# Nanobody mutations against a streptococcal replication initiator domain protein

The target is a replication initiator A N-terminal domain-containing protein from Streptococcus.

Target sequence: MTYIFEDNCYYIPKILFQDAYYQDLSIDAIVVYTILKDKQKEVTSKGWIDSEGNIYLAYRLSEMQKMFGVGKKKMINILRMLEEHNLIEREREGVFYGYSLPYRMYINEI

Starting nanobody, numbered sequentially along the chain: QVQLQESGGGLVQPGGSLRLSCAASGFTVSDLIMGWFRQAPGKEREFVAASNWRDGTTNYADSVKGRFTISTDNAKNTVYLQMNSLNSGDTAVYYCAARNGIKSVDLEEKKAQYWGQGTQVTVSS

Backbone model:
């Protein structure tokens, strides 16, 4: 019995293990990236599409902590590692009357 | 492993033109920003031009605007730099660089993932 694809799986890009550029990524960071890539499928119902048509994620840090079951420091460090390896890009949506808006997080395809 | 290979450098007279090419290998499917830096003797490496190959958005250093044109062949993961109206200030080693990215056309030196070996461009009378 051979399965080609299963809907109940995450797919880790092989390049994360084959390319020396990614050699320093922790297993935790690879898993977080993989899951965030999959979350892009869910966000059309949330309207997280910028004016250029790019999908972004706008989860709060606390939401990501719950999603991955990790503490605040670890979550920040994972996101920093992903950003340092060009796996995500973060930009602030803007400042409105002194209030900081949530970050937009773009998941880069590799 | 991703590798970048430049070609097209050489010696040219002031006012002349050159076309540089940079081919990337080892990519499968990716969101790429590719571009060029240059380094003159005794100077820091500086940004020249970049292109976001998904949407074709470009960015140029002020010193080359109107004279240099960056273009891409997305099927081959190749970027080209057409350099016109060359002057002695353009003499440098030109480096191809690439990073993954969706949103930015900025190719900051510290964010570049992959670098070529460099190709010498010399403008002399």
């Amino acid at each position: 019995m051979t399965y080609i694809f299963e809907d109940n799986c995450y797919y880790i890009p092989k390049i994360l293990f084959q390319d020396a550029y990614y050699q320093d990524l922790s297993i935790d960071a690879i898993v977080v990236y993989t899951i965030l890539k999959d979350k892009q499928k869910e966000v059309t119902s949330k309207g997280w599409i910028d004016s250029e048509g790019n999908i972004y994620l706008a989860y709060r840090l606390s939401e990501m902590q719950k999603m991955f079951g990790v503490g605040k420091k670890k979550m920040i460090n994972i996101l920093r590692m992903l950003e340092e390896h060009n796996l995500i890009e973060r930009e602030r949506e803007g400042v409105f009357y002194g209030y900081s808006l949530p970050y937009r997080m773009y998941i880069n395809e590799i | 492993q991703v590798q970048l290979q430049e070609s097209g450098g050489g010696l040219v007279q002031p006012g002349g033109s050159l076309r540089l090419s940079c081919a990337a290998s080892g990519f499968t499917v990716s969101d790429l920003i590719m571009g060029w830096f240059r380094q003159a003797p005794g100077k820091e490496r500086e940004f020249v031009a970049a292109s976001n190959w998904r949407d074709g958005t470009t960015n140029y250093a002020d010193s080359v605007k109107g004279r240099f044109t960056i273009s891409t062949d997305n099927a081959k993961n190749t970027v080209y730099l057409q350099m016109n109206s060359l002057n002695s200030g353009d003499t440098a080693v030109y480096y191809c660089a690439a990073r993954n990215g969706i949103k930015s056309v900025d190719l900051e030196e510290k964010k570049a993932q992959y670098w070529g070996q460099g190709t010498q461009v010399t403008v002399s009378s």

All structures and binding effects here are computed rather than measured, and may be mistaken.

## Trial 1

Valine in place of Ser30 (CDR1) with tyrosine in place of Arg99 (CDR3) is strongly disfavored relative to the parent, the best design so far. No reliable complex is modelled. Ser30 only grazes target Glu109, but Arg99 hydrogen-bonds to target Asn86 and forms a salt bridge with Glu89, which neutral tyrosine cannot reproduce.

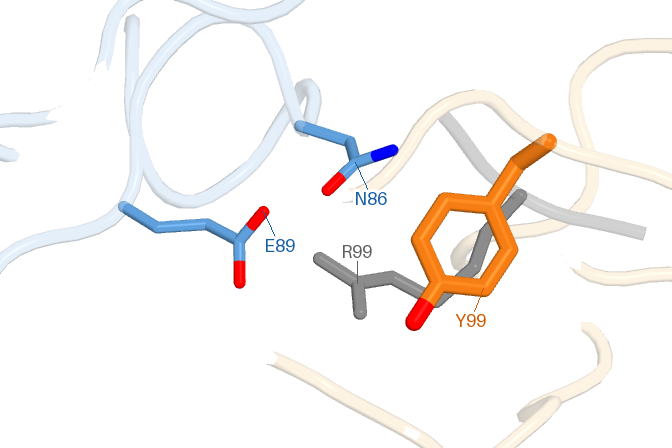
Tyrosine in place of Arg99 near target Asn86 and Glu89, with old side chains gray, new ones orange and target residues blue. Here and below, any dashes link polar atoms that lie close in one sampled model; the text goes by what most predictions agree on, which may be fewer bonds.

## Trial 2

With aspartate in place of Asn100 and glutamate in place of Gln113, both in CDR3, predicted affinity is far lower and the pose uncertain. The parent's amides hydrogen-bond to target Tyr22 and Asn86, respectively. Carboxylates cannot donate hydrogen bonds and may be repelled by this acidic surface.

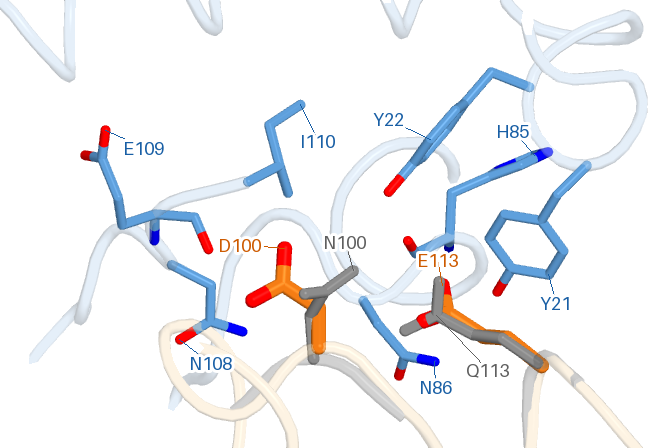
Asp100 and Glu113, overlaid on the parent's pose, near target Tyr21, Tyr22 and Asn86.

## Trial 3

Arginine in place of Lys103 and histidine in place of Tyr114 make a much poorer predicted binder, with no dependable pose. In CDR3, Lys103 forms salt bridges with target Asp50 and Glu52, while Tyr114 hydrogen-bonds to Asp19 and rests against Tyr21. Arginine keeps the charge but changes the shape, and histidine has less reach, so either could be responsible.

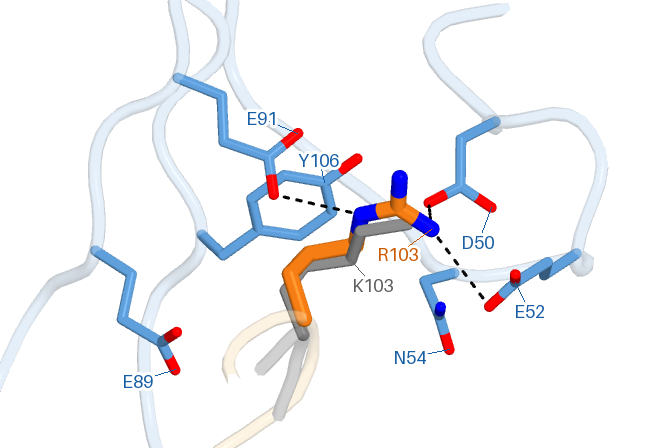
Arginine in place of Lys103, near target Asp50, Glu52 and Tyr106.

## Trial 4

Tyrosine in place of Ile102 (CDR3) with isoleucine in place of Gln113 gives a large predicted loss and an unresolved pose. Ile102 fits against target Asn54 and Asn108, where a ring may disturb its backbone hydrogen bonds to Glu89 and Asn108. Isoleucine also lacks the amide with which Gln113 engages target Asn86.

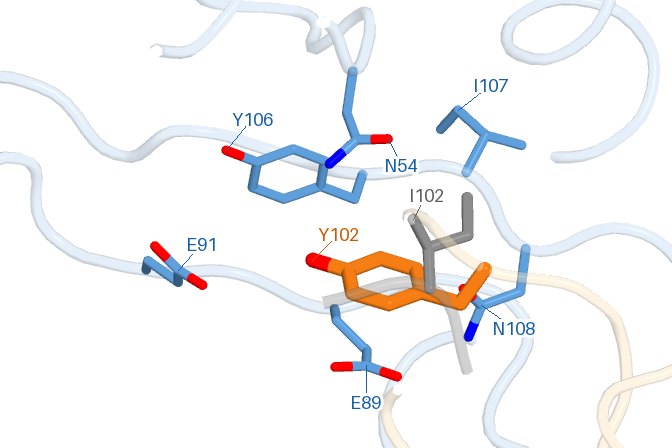
Tyrosine in place of Ile102, near target Asn54, Glu89 and Asn108.

## Trial 5

Tyrosine in place of both Arg99 and Ser104 (CDR3) is predicted to bind far worse, again without a trustworthy pose. Ser104 merely brushes target Glu89. The mutation shared with trial 1 points to the loss of Arg99's charge and hydrogen bonding as the likelier cause.

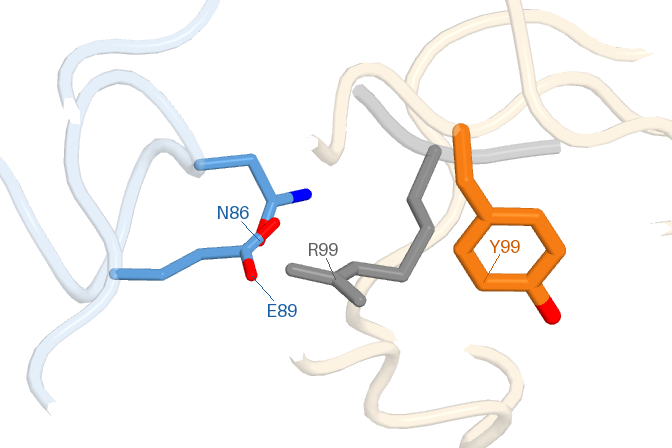
Tyrosine in place of Arg99, near target Asn86 and Glu89.

## Trial 6

The calculation disfavors proline in place of both Asp31 (CDR1) and Lys111 (CDR3), and settles on no pose. Asp31 hydrogen-bonds to the backbone of target Glu109, and Lys111 uses its own backbone to bond with Asn86. Proline restricts the backbone and lacks an amide hydrogen, which could upset either loop.

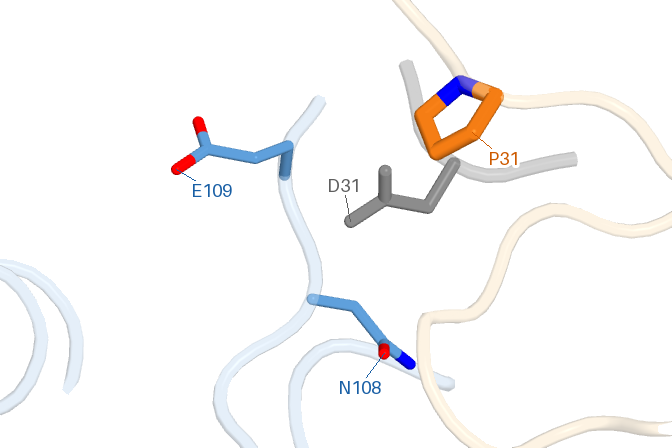
Proline in place of Asp31, near target Asn108 and Glu109.

## Trial 7

Leucine in place of Val29 (CDR1) and arginine in place of Ser104 leave predicted affinity about the same. Position 29 makes no lasting target contact either way. Arg104 adds hydrogen bonds from its backbone to target Glu89 and to the backbone of target Arg90, and binder Lys111 reaches the backbone of target Glu83. These bonds bring no evident benefit, so the parent stays.

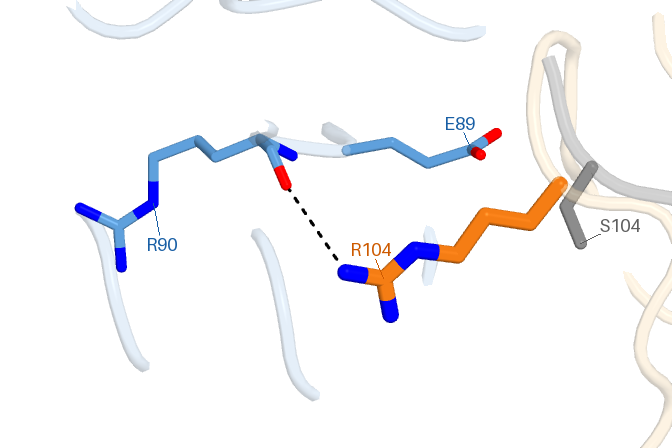
Arginine in place of Ser104, near target Glu89 and Arg90.

## Trial 8

A far poorer predicted binder results from glycine in place of both Ser30 and Arg99. Its pose is unreliable. Like tyrosine, glycine removes the charge that pairs with target Glu89, and it may also loosen the loops.

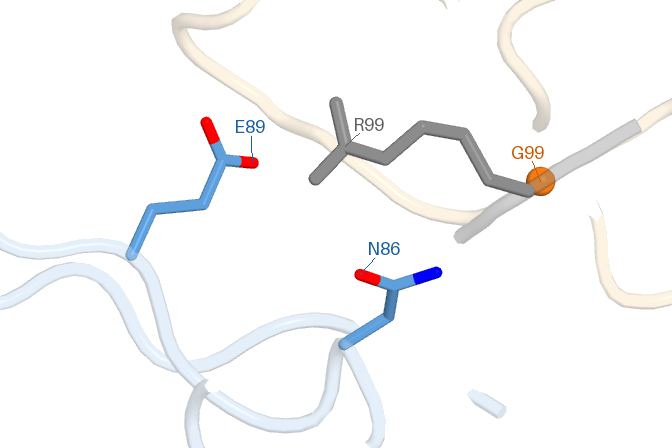
Glycine in place of Arg99, near target Asn86 and Glu89.

## Trial 9

Threonine in place of Arg54 (CDR2) with arginine in place of Tyr114 is heavily disfavored and yields no convincing complex. Binder Arg54 hardly meets target Asn54, so losing Tyr114's fit against target Asp19 and Tyr21 probably matters more. A positive charge is apparently no substitute.

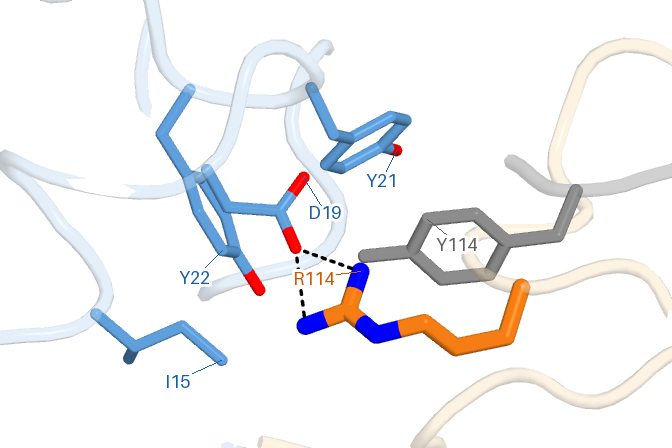
Arginine in place of Tyr114, near target Asp19 and Tyr21.

## Trial 10

Methionine in place of both Arg54 and Ser104 is essentially neutral in the calculation, and the parent is retained. Neither methionine holds a target contact. Binder Phe27 gains packing on target Ile15, and Lys111 bonds to the Glu83 backbone. Binder Asp31 releases target Glu109, while Asn100 trades target Tyr22 for the Asn86 backbone. These shifts may cancel.

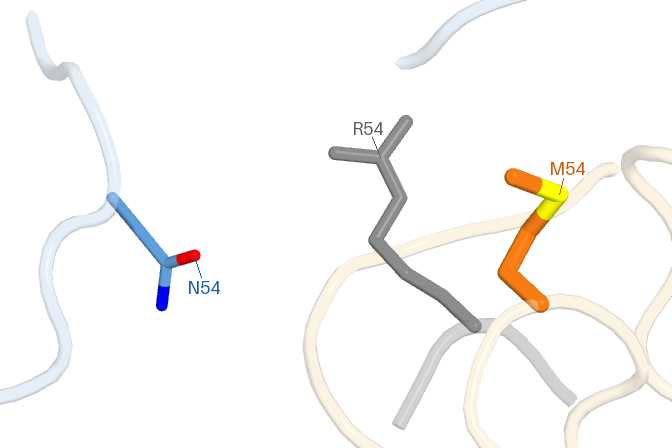
Methionine in place of binder Arg54, near target Asn54.

## Trial 11

Predicted affinity is lower with leucine in place of Ser30 and glycine in place of Tyr114, and the pose is indeterminate. Ser30 has little contact to lose, whereas glycine removes the ring and hydroxyl facing target Asp19 and Tyr21, the more plausible cause.

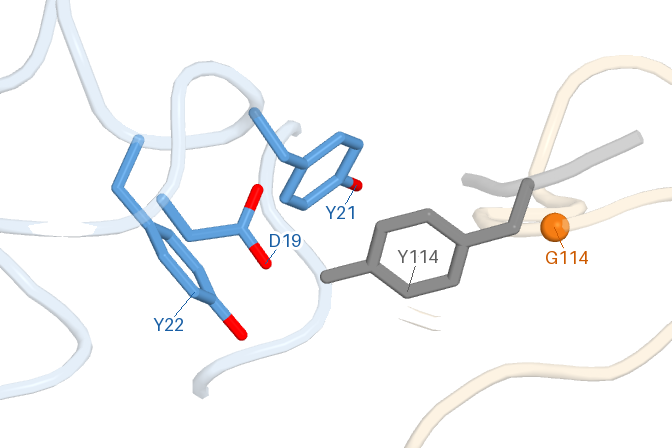
Glycine in place of Tyr114, near target Asp19, Tyr21 and Tyr22.

## Trial 12

Asparagine in place of Asp31 with phenylalanine in place of Leu107 (CDR3) is a predicted gain and becomes the parent. Asn31 still lies against target Glu109, but its hydrogen bond moves from that residue's backbone to Ile110's. Removing a negative charge beside a glutamate may help, although Phe107, without steady target contact, could contribute indirectly. Binder Lys111 bonds to the target's Glu83 backbone, as it also does in the neutral trials.

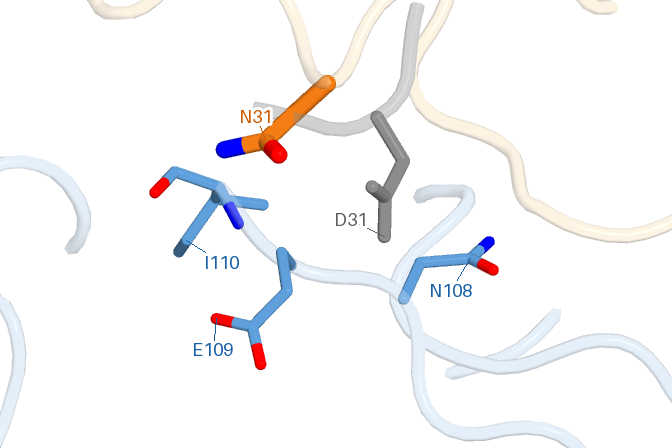
Asparagine in place of Asp31, near target Glu109 and Ile110.

## Trial 13

Phenylalanine in place of Asn100 with valine in place of Ser104 is predicted to bind better and is carried forward. Asn100's hydrogen bonds to target Tyr22 and the Glu109 backbone give way to a ring spanning Ile15 and Ile110. Covering these nonpolar residues probably outweighs the lost bonds, as Val104 has no persistent contact here. Binder Ile102 gains packing on target Tyr106, while the backbones of Ile102 and Lys103 lose their bonds to target Asn108 and Glu89, respectively.

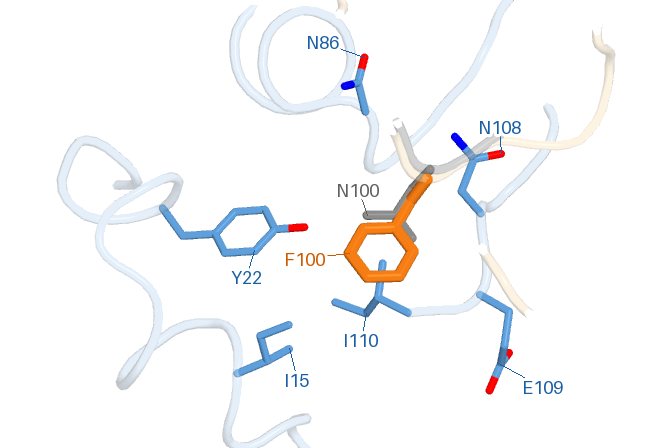
Phenylalanine in place of Asn100, near target Ile15, Tyr22 and Ile110.

## Trial 14

Aspartate in place of Gln113 and leucine in place of Tyr114 bring a large predicted loss, leaving the pose in doubt. Gln113 now hydrogen-bonds to target Tyr22 and Asn86, which the shorter, charged aspartate may not manage. Leucine cannot replace Tyr114's hydrogen bond to target Asp19.

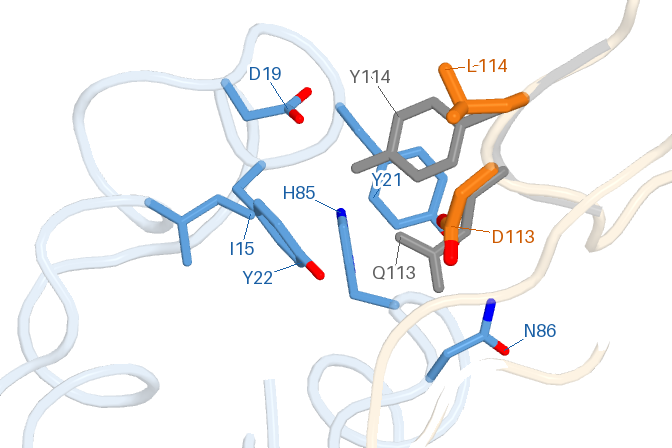
Asp113 and Leu114, overlaid on the parent's pose, near target Asp19, Tyr21, Tyr22 and Asn86.

## Trial 15

Phenylalanine in place of Val29 with arginine in place of Asp55 (CDR2) is favored by the calculation and becomes the parent. Asp55 has no stable target contact, whereas Arg55 lies along target Glu52 and forms a salt bridge with it. This charge reversal is the likely benefit, though an indirect effect of Phe29, which makes no steady contact, remains possible. The backbone bonds lost in trial 13 also return.

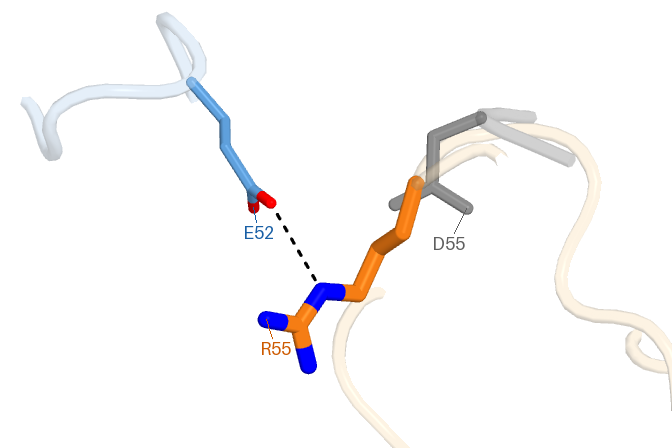
Arginine in place of Asp55 near target Glu52, with the parent overlaid on the new pose.

## Trial 16

With arginine in place of Gly101 (CDR3) and threonine in place of Tyr114, the design is predicted to bind much worse and lacks a credible pose. Gly101 skims target Glu89 and Asn108, where a long side chain may not fit. Threonine is probably too short to preserve Tyr114's bond to target Asp19.

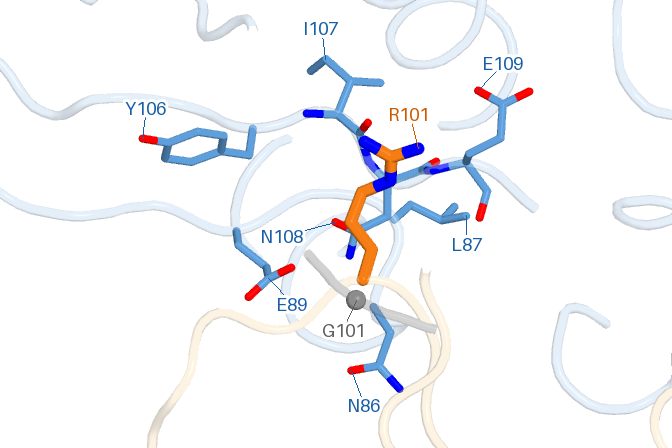
Arginine in place of Gly101, overlaid on the parent's pose, near target Glu89 and Asn108.

## Trial 17

Asparagine in place of Phe100 with histidine in place of Lys111 is a poorer predicted binder. Asn100 recovers its bonds to target Tyr22 and the Glu109 backbone but leaves Ile15. His111 keeps the backbone bond to target Asn86, yet loses lysine's side-chain bonds to Asn86 and the Glu83 backbone. Binder Asn31 regains its bond to target Ile110, while Arg55 and Ile102 lose packing on target Glu52 and Tyr106, respectively. The result fits a preference for phenylalanine at 100, but either mutation could account for it.

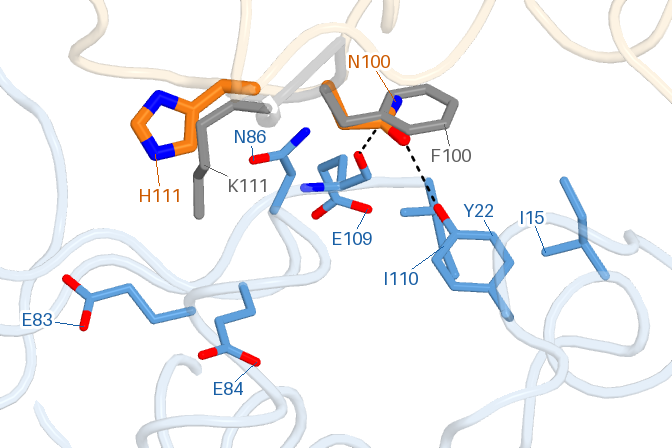
Asn100 and His111 near target Ile15, Tyr22, Glu83, Asn86 and Ile110.

## Final design and what the predictions favor

The best design comes from trial 15 and carries Phe29, Asn31, Arg55, Phe100, Val104 and Phe107. It is predicted to bind far better than the start, with a confidently modelled interface.

Final sequence: QVQLQESGGGLVQPGGSLRLSCAASGFTFSNLIMGWFRQAPGKEREFVAASNWRRGTTNYADSVKGRFTISTDNAKNTVYLQMNSLNSGDTAVYYCAARFGIKVVDFEEKKAQYWGQGTQVTVSS

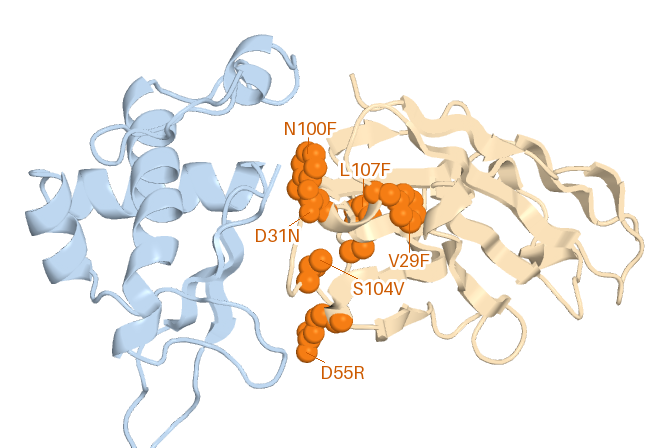
The final complex, with the target pale blue, the binder pale orange and side chains that differ from the start as orange spheres.

Because mutations come in pairs, preferences at single positions are inferences. The predictions favor an interface carried by CDR3, with nonpolar side chains at Phe100, against target Ile15 and Ile110, and at Ile102, against target Asn54, Tyr106 and Asn108. The target's acidic Asp50 and Glu52 suit positive charge, supplied by Lys103 and, for Glu52, Arg55. Target Glu109 appears to prefer neutral Asn31 to aspartate.

The predictions also favor keeping binder Arg99, Lys111 and Gln113 as hydrogen-bond partners for target Asn86, and Tyr114 for target Asp19. Binder positions 29, 54 and 104 seem tolerant. Changes to avoid are replacing Arg99 or Tyr114, acids at 100 or 113, added bulk at 101 or 102, and prolines at 31 and 111, each of which appears only in disfavored designs.